# Side-chain replacements in a nanobody against a Micrococcus PqqD family protein

The target is a PqqD family protein from Micrococcus: MTSAELWTVSPTCAWVEIPQDNDVVVMSFADHQPLTLSPVGALIWSVLVEDRTSDESMLDPPLTPLSTGQIITEVAARVCEQPETVSDGVTAFLEQLERAGILSRSAPE

The starting binder is a nanobody (VHH) of 113 residues: QVQLQESGGGLVQPGGSLRLSCAASGTRSVNYDGGWYRQAPGKERELVASIDFFGKINYAESVEGRFTISRDNVKNTLYLQMNSLKPEDTAMYYCRDEYRGSWGQGTQVTVSS

Computed backbone of the complex, before any changes:
Amino acid sequence: MTSAELWTVSPTCAWVEIPQDNDVVVMSFADHQPLTLSPVGALIWSVLVEDRTSDESMLDPPLTPLSTGQIITEVAARVCEQPETVSDGVTAFLEQLERAGILSRSAPE
Amino acid sequence: QVQLQESGGGLVQPGGSLRLSCAASGTRSVNYDGGWYRQAPGKERELVASIDFFGKINYAESVEGRFTISRDNVKNTLYLQMNSLKPEDTAMYYCRDEYRGSWGQGTQVTVSS
């Protein structure tokens, strides 16, 4: 079952953008410490979420599950690289967020 | 905030090998650009090897083909495999978190004969 798994942002996490550093800080309400995403990590995060409004204009973003392949394809396009170039780094990032309780994987349906 | 600790340096004969490790502790971030630098006495610190977020690697010309950078994202550890060592490789070696600008304390590599 290739590329069938879907990544979902945990409904118990919150995030905020840090405009001056282009960082995103993410935290799970399950008492994990805040996790800072570097600009490349923040870019991948933006692919996982549709609306990245900061300050008090935040919308309640819908959870839109994405496959690993969809995330890799979109990230590659945004950084102007081939999917093969970004694949390992994107996958490692998603797995790190899963271990932190920020993302989860599930089979479709 | 992030603390980096190098290890694996030492004294080795020309032609020998060493493997440096850089463990990050107190990490508050995932996947970062990492680099190995070296500084010989009286010289400027120079980039030896770097690996970016996606795994793209660059080497200084003086070490290409002899040194290999790698990263273990699970252990949050950066490595430098140094083969075919030469006396001119003698230096203090530092790892760096390129995004945060954090430096380790350094580990001495001495190639003597």
């Amino acid at each position: 079952m290739t590329s069938a798994e879907l990544w979902t942002v945990s409904p118990t996490c919150a995030w905020v953008e840090i405009p001056q550093d282009n960082d995103v800080v993410v935290m799970s309400f399950a008492d994990h410490q805040p996790l800072t995403l570097s600009p490349v990590g923040a870019l991948i995060w933006s692919v996982l979420v549709e609306d990245r409004t900061s300050d008090e204009s935040m919308l309640d973003p819908p959870l839109t599950p994405l496959s690993t392949g969809q995330i890799i394809t979109e990230v590659a396009a945004r950084v102007c690289e081939q999917p093969e170039t970004v694949s390992d780094g994107v996958t490692a990032f998603l797995e790190q967020l899963e271990r932190a309780g920020i993302l989860s994987r599930s089979a479709p349906e | 905030q992030v603390q980096l600790q190098e290890s694996g340096g030492g004294l080795v004969q020309p032609g020998g090998s060493l493997r440096l490790s850089c463990a990050a502790s107190g990490t508050r971030s995932v996947n970062y650009d990492g680099g190995w630098y070296r500084q010989a006495p009286g010289k400027e610190r120079e980039l030896v090897a770097s690996i970016d977020f996606f795994g793209k690697i660059n080497y200084a010309e003086s070490v290409e083909g002899r040194f290999t950078i790698s990263r273990d994202n699970v252990k949050n550890t950066l490595y430098l495999q140094m083969n075919s060592l030469k006396p001119e490789d003698t230096a203090m070696y530092y790892c760096r978190d390129e995004y945060r600008g954090s430096w380790g304390q350094g580990t001495q590599v001495t190639v003597s004969s």

Residues are numbered sequentially along each chain, not by an antibody convention. All structures and binding outcomes described here are computational estimates, and none has been measured.

The site spans strands and helices of the target. The strands contribute Asp23, Val25 and the stretch from Leu35 to Leu37, while the helices supply a largely nonpolar surface that includes Val40, Ile44, Val86, Gly89 and Phe93.

In the starting model, the binder's CDR1 loop pairs its backbone with target Thr36 and rests Val30 against target Leu35, Phe93 and Gln96. CDR2 lays Phe53 and Phe54 on the helices, CDR3 meets the acidic target residues Asp21 and Asp23, and framework Asn73 touches target Ala92 and Gln96. Each trial modifies the best design so far, called the parent, and is compared with it.

## Trial 1: Phe54Val

With Phe54Val, predicted binding deteriorates sharply relative to the parent. The binder's Phe54 ring lies against target Val40, Val75 and Val86, whereas the variant cannot be placed reliably on the target. Valine is also nonpolar but much shorter, so it probably cannot span this patch. The starting design remains the parent.

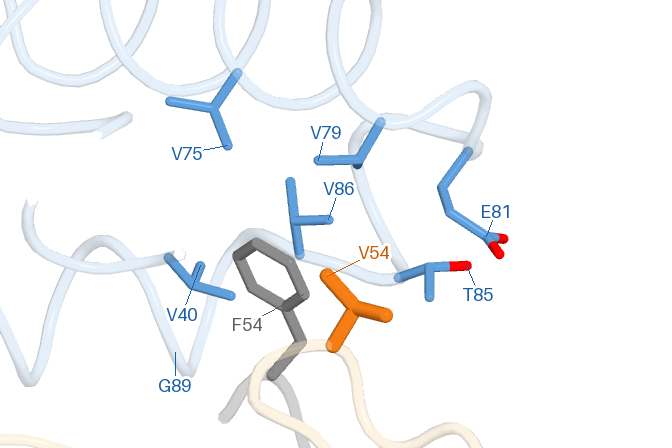
Phe54Val, with the old side chain in gray, the new one in orange and target residues, including Val40, Val75 and Val86, in blue. In every panel, a dashed line is a polar contact in that particular model; a bond that most other predictions lack is treated as absent in the text.

## Trial 2: Ser29Tyr

The modelled interaction between the target and the Ser29Tyr variant is essentially unaffected. In CDR1, Ser29 only grazes target Leu35 and Thr36. Tyrosine settles against Thr36, and binder Val30 gains contact with target Leu37. The added contact brings no clear advantage, and the replacement is not kept.

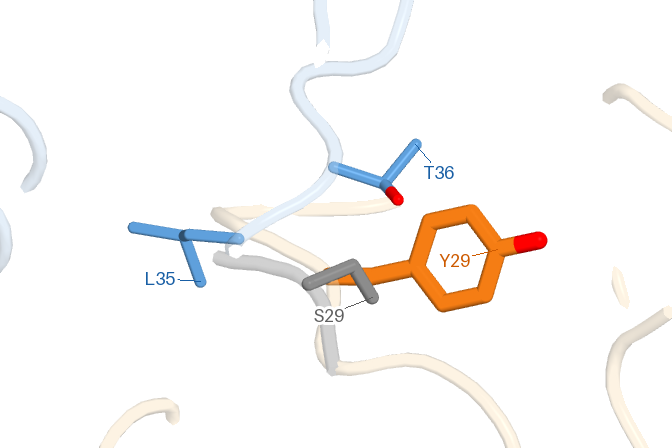
Ser29Tyr beside target Leu35 and Thr36.

## Trial 3: Phe54Tyr

In this binder, Phe54Tyr greatly reduces predicted binding. The parent's fit against the target's valines gives way to an uncertain placement. Tyrosine adds only a hydroxyl to the ring, which suggests that the patch lacks either room or a hydrogen-bond partner for it. Phe54 stays.

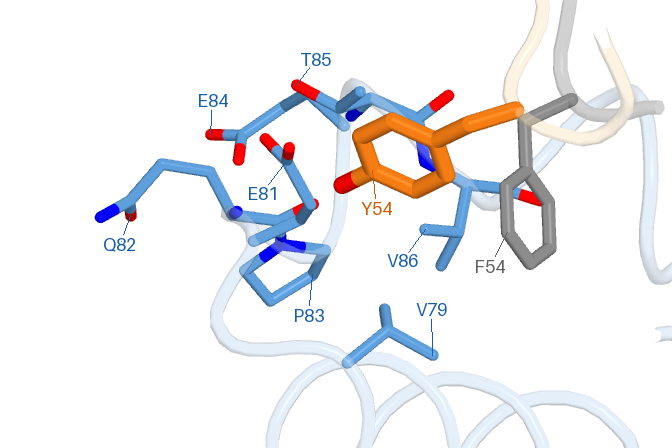
Phe54Tyr, with the variant laid onto the parent's pose, near target Val79, Glu81 and Val86.

## Trial 4: Tyr99His/Arg100Lys

Tyr99His/Arg100Lys is expected to improve binding. In CDR3, Tyr99 hydrogen-bonds to target Asp23 and the backbone of Asp21, and leans on Asp23, Ser38 and Pro39. The smaller histidine preserves the hydrogen bonds and the Pro39 contact. Binder Arg100 forms a salt bridge with target Asp23, and lysine extends the pairing to Asp21.

A better match to this acidic patch may explain the gain, though neither replacement can be credited alone. Both are carried forward.

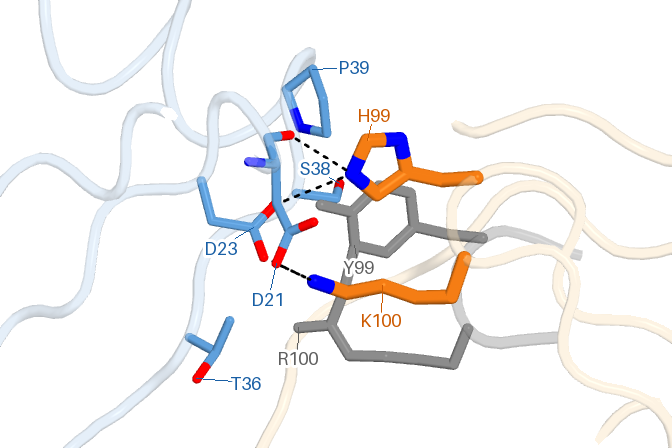
Tyr99His/Arg100Lys with target Asp21, Asp23, Ser38 and Pro39.

## Trial 5: Phe54Gln/His99Asn

Following Phe54Gln/His99Asn, computed binding to the target is much reduced. In the parent, Phe54 covers target Val40, Val75, Val79 and Val86, and His99 bonds to the acidic patch. The variant has no dependable binding geometry. A polar amide among valines is a plausible cause, but the change in CDR3 may contribute. Neither replacement is kept.

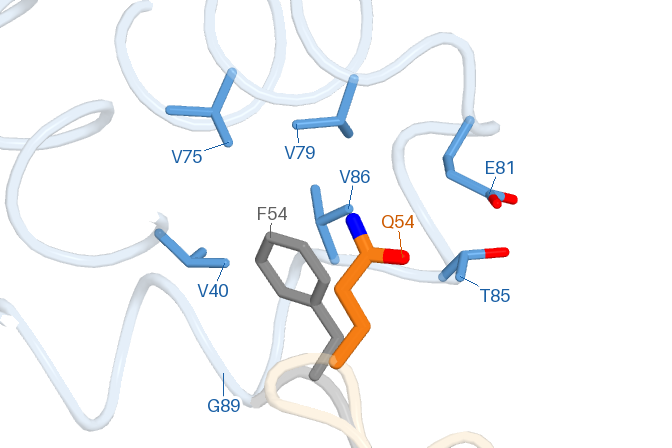
Phe54Gln, with the variant superimposed on the parent's pose, near target Val40, Val75, Val79 and Val86.

## Trial 6: Asn31Arg

With Asn31Arg, predicted binding deteriorates relative to the parent. Asn31 of CDR1 lightly brushes target Ser38, Gly89 and Gln96, and the arginine variant yields no trustworthy model of the complex. The long, charged side chain may be hard to accommodate in this parent's loop, although the contacts do not show why. The parent is unchanged.

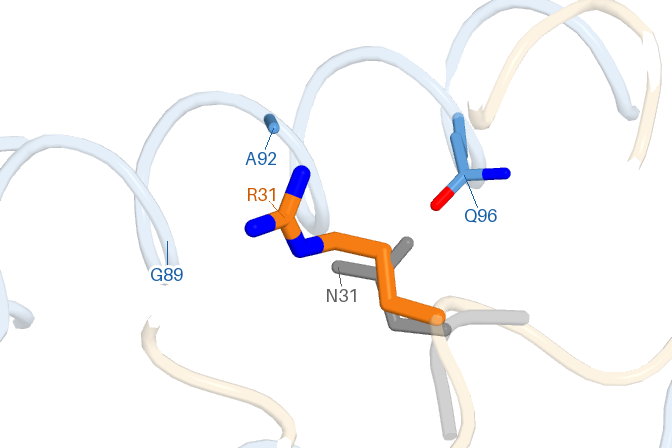
Asn31Arg near target Gly89, Ala92 and Gln96.

## Trial 7: Arg28Ile/Ser29Thr

The modelled interaction between the target and the Arg28Ile/Ser29Thr variant benefits. Binder Arg28 forms a salt bridge with target Asp31, rests on Leu35 and shares a backbone hydrogen bond with Thr36. Isoleucine gives up the salt bridge, keeps the rest and adds contact with target Gln33. Binder Thr29, like serine, stays at the fringe, now near target Thr36 and Ser38, while binder Asn31 gains a hydrogen bond to the backbone of target Gly89.

Both new residues are β-branched and may favor an extended backbone suited to pairing with the target's strand. Their effects are not separated here, and both enter the parent.

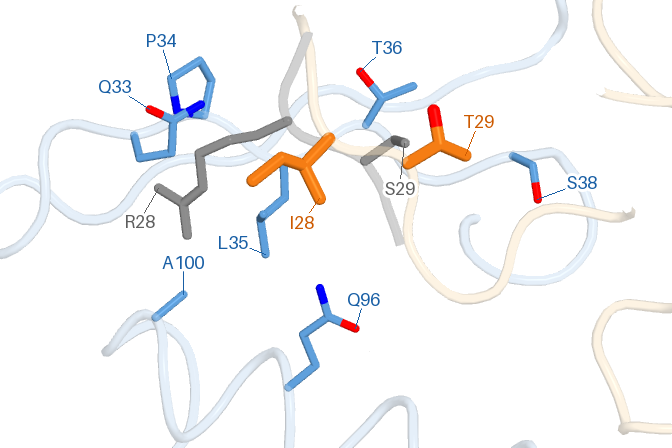
Arg28Ile/Ser29Thr alongside target Gln33, Leu35, Thr36 and Ser38.

## Trial 8: Ile28Val/Phe54Ser

Ile28Val/Phe54Ser is expected to weaken binding severely. The parent's Ile28 lies along target Gln33, Leu35 and Thr36, and its Phe54 covers the valine patch, but the variant's position is unresolved. Losing a whole ring at position 54 seems more disruptive than trimming a methyl group at 28, though the trial cannot apportion the loss. Both are discarded.

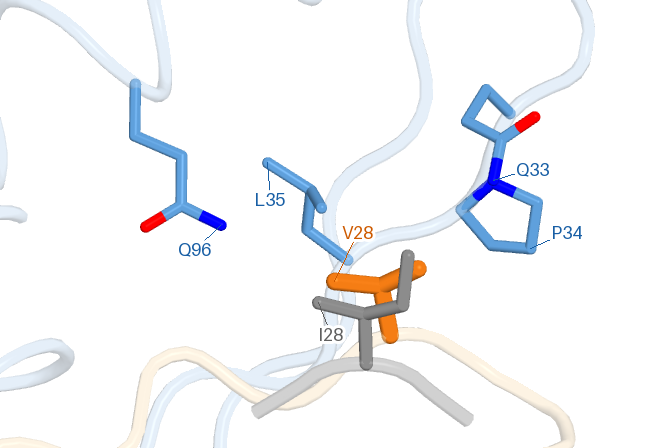
Ile28Val beside target Gln33, Pro34 and Leu35.

## Trial 9: Phe54Leu

Following Phe54Leu, predicted binding is greatly reduced. No credible bound arrangement replaces the ring's contacts with target Val40, Val75, Val79 and Val86. Leucine is sizeable and hydrophobic, so the result suggests that the reach and flat shape of phenylalanine matter as well. The parent keeps Phe54.

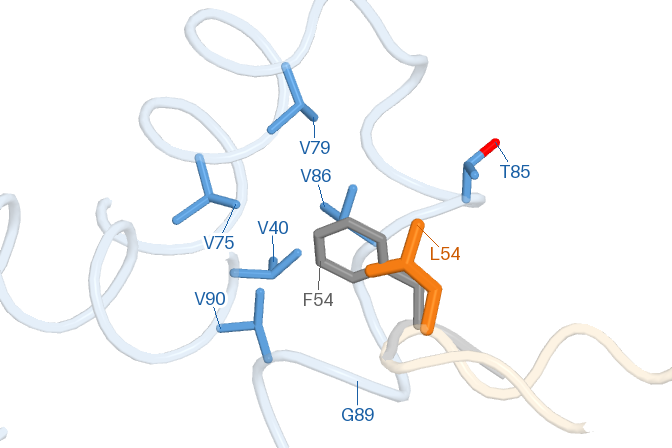
Phe54Leu among target Val40, Val75, Val79 and Val86.

## Trial 10: Asn31Arg

With Asn31Arg, computed binding improves relative to the present parent. Binder Asn31 hydrogen-bonds to the backbone of target Gly89, whereas arginine merely skims Gly89, Ala92, Phe93 and Gln96. Elsewhere, binder Phe53 gains contact with target Gly89, and binder Asn73 makes a backbone hydrogen bond to target Arg99. Binder Ile28 loses its packing against target Leu35, as does binder Phe54 against target Val75.

The gain may therefore come from a resettling of the interface. The same replacement is unfavorable in trial 6, whose parent differs only in lacking Arg28Ile/Ser29Thr, so its effect depends on its neighbors. Possibly an arginine fits at 31 once the nearby charge at 28 is gone. Arg31 is carried forward.

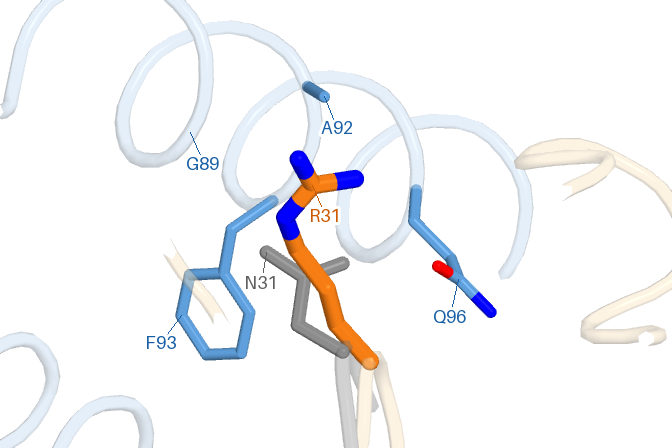
Asn31Arg with target Gly89, Ala92, Phe93 and Gln96.

## Trial 11: Phe53Ser/Phe54Ile

The predicted interaction between the target and the Phe53Ser/Phe54Ile variant suffers heavily. Binder Phe53 sits against target Val40, Gly41, Ile44, Gly89 and Phe93, with its neighbor Phe54 on target Val40 and Val86. Without these rings the binder cannot be positioned with confidence, probably because much of its nonpolar contact surface is gone. The parent stands.

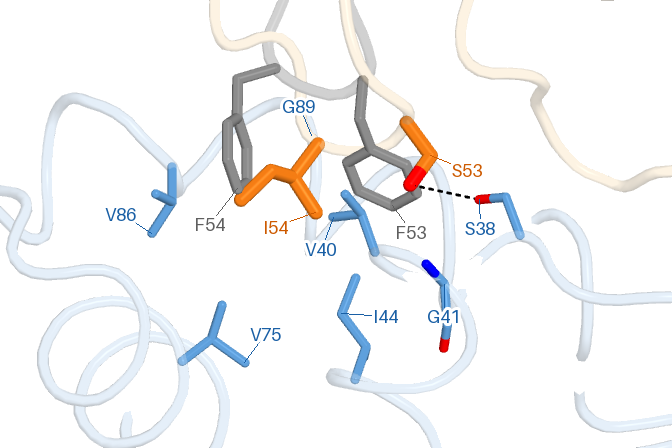
Phe53Ser/Phe54Ile near target Val40, Gly41, Ile44 and Val86.

## Trial 12: Thr29Gln/Phe54Val

In this binder, Thr29Gln/Phe54Val sharply reduces modelled binding. The parent's Thr29 makes only glancing contact with target Thr36 and Ser38, while its Phe54 presses on target Val40 and Val86. The variant gives no reliable complex. Phe54Val alone causes a large loss in trial 1 and could suffice here, leaving the effect of glutamine unknown. Neither is retained.

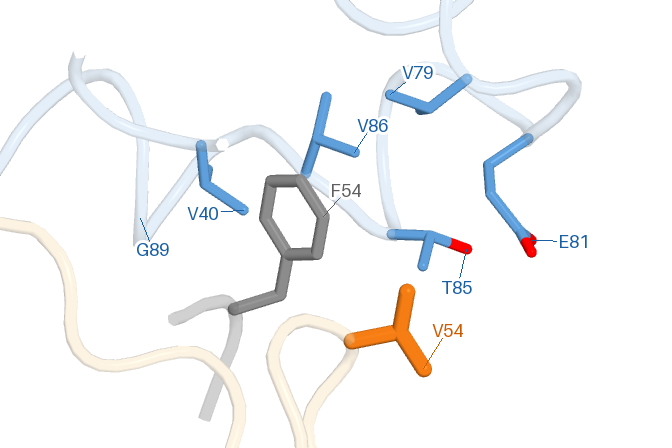
Phe54Val beside target Val40, Val79 and Val86.

## Trial 13: Thr27Met

Thr27Met is expected to improve binding. Thr27 of CDR1 scarcely reaches target Pro34 and Thr36. Methionine packs against target Val25 and Pro34, and binder Arg31 now rests on target Phe93. The longer, flexible side chain appears to reach nonpolar surface that threonine leaves uncovered. Met27 joins the parent.

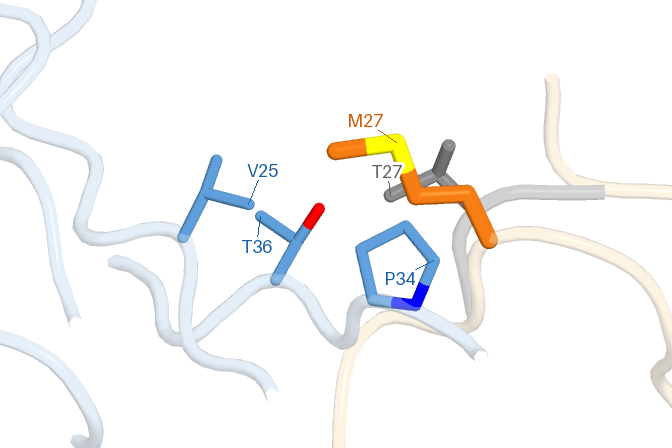
Thr27Met with target Val25, Pro34 and Thr36.

## Trial 14: Thr29Gly/Lys100Tyr

Following Thr29Gly/Lys100Tyr, predicted binding is strongly reduced. Binder position 29 remains marginal to the interface, while at 100 the salt bridge with target Asp23 becomes a hydrogen bond. CDR1 loses the backbone hydrogen bonds from Gly26 to target Gln33 and from Ile28 to target Thr36, along with the contact of Met27 with target Pro34. Binder His99 gains contact with target Ser38.

Glycine may loosen the loop, and tyrosine removes a complementary charge. Either could account for the loss, and both are set aside.

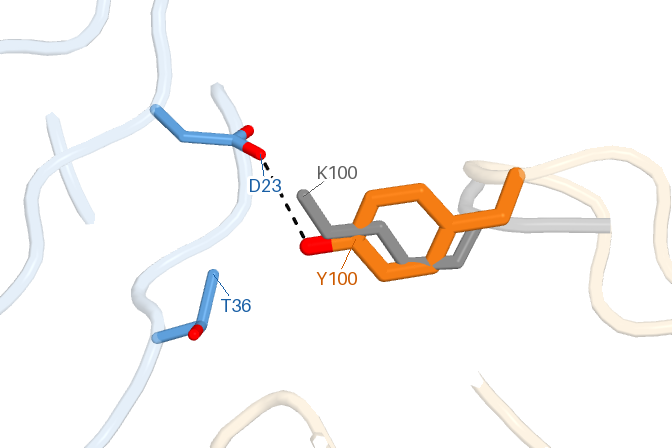
Lys100Tyr near target Asp23 and Thr36.

## Trial 15: Thr29Ala

With Thr29Ala, computed binding deteriorates steeply relative to the parent. Threonine just brushes target Thr36 and Ser38, and alanine still brushes Thr36, so direct contacts explain little. Binder Gly26 again loses its backbone hydrogen bond to target Gln33, hinting that threonine supports the shape of CDR1 in this parent. Thr29 stays.

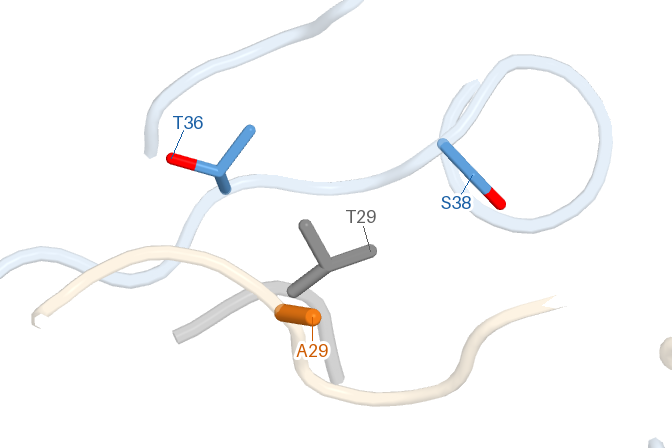
Thr29Ala beside target Thr36 and Ser38.

## Trial 16: Arg31Ser

The modelled interaction between the target and the Arg31Ser variant suffers greatly. Binder Arg31 lies against target Gly89 and Phe93, whereas serine hydrogen-bonds to target Gln96. Binder Phe53 and Phe54 also lose contact with target Gly89 and Val79, respectively. The new bond apparently cannot make up for the packing of arginine's long side chain and the seating of CDR2. Arg31 is retained.

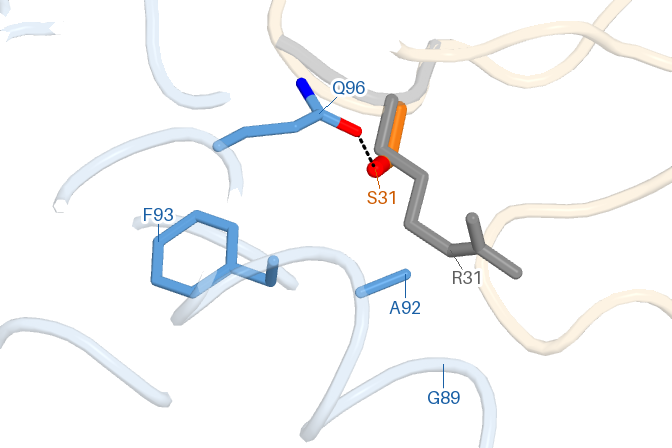
Arg31Ser with target Gly89, Phe93 and Gln96.

## Trial 17: Phe53Leu

In this binder, Phe53Leu drastically reduces predicted binding. Phe53 of CDR2 contacts target Val40, Ile44, Gly89 and Phe93, and the leucine variant finds no well-defined placement. A broad ring probably fills the space over the glycine and meets the target's phenylalanine better than a branched aliphatic chain can. The parent is kept.

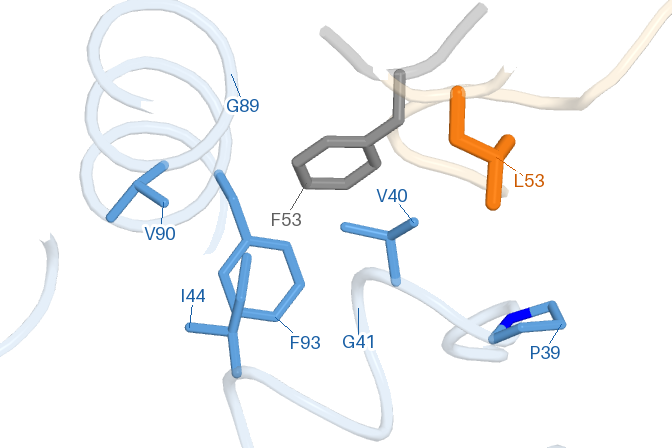
Phe53Leu among target Val40, Ile44, Gly89 and Phe93.

## The resulting design

The best design combines Thr27Met/Arg28Ile/Ser29Thr/Asn31Arg/Tyr99His/Arg100Lys and is predicted to bind far better than the starting nanobody.

Its sequence is: QVQLQESGGGLVQPGGSLRLSCAASGMITVRYDGGWYRQAPGKERELVASIDFFGKINYAESVEGRFTISRDNVKNTLYLQMNSLKPEDTAMYYCRDEHKGSWGQGTQVTVSS

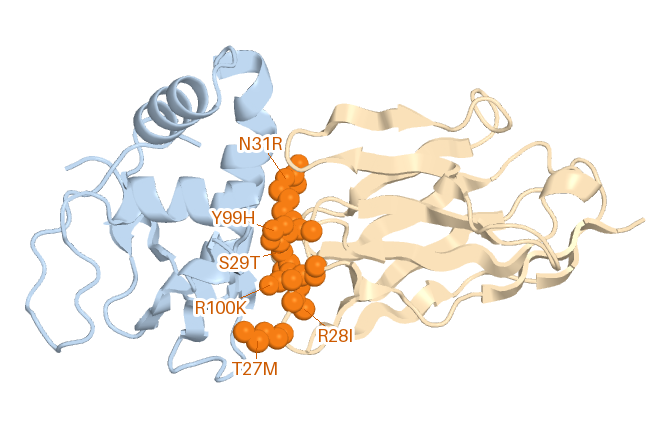
The whole final complex, with the target in pale blue, the binder in pale orange and the side chains that differ from the start as orange spheres.

## What this target asks of a binder

The predictions favor phenylalanine at binder positions 53 and 54, facing the nonpolar helical surface around target Val40, Val86 and Phe93. Even conservative replacements are best avoided: leucine at either position, or valine or tyrosine at 54, is enough for a large predicted loss.

In CDR1, they favor a backbone that hydrogen-bonds to target Gln33 and Thr36, with nonpolar side chains alongside. Binder Met27 reaches target Val25 and Pro34, and binder Val30, never varied, covers target Leu35, Leu37 and Phe93. The binder's Ile28 and Thr29 are favored as a pair, and shrinking Thr29 is costly despite its slight contact. With that pair present, a long arginine at 31 is preferred to asparagine or serine.

In CDR3, the predictions favor a hydrogen-bonding residue at 99 and a positive charge at 100, opposite target Asp23. Histidine with lysine is the best combination tried, although neither position is tested alone.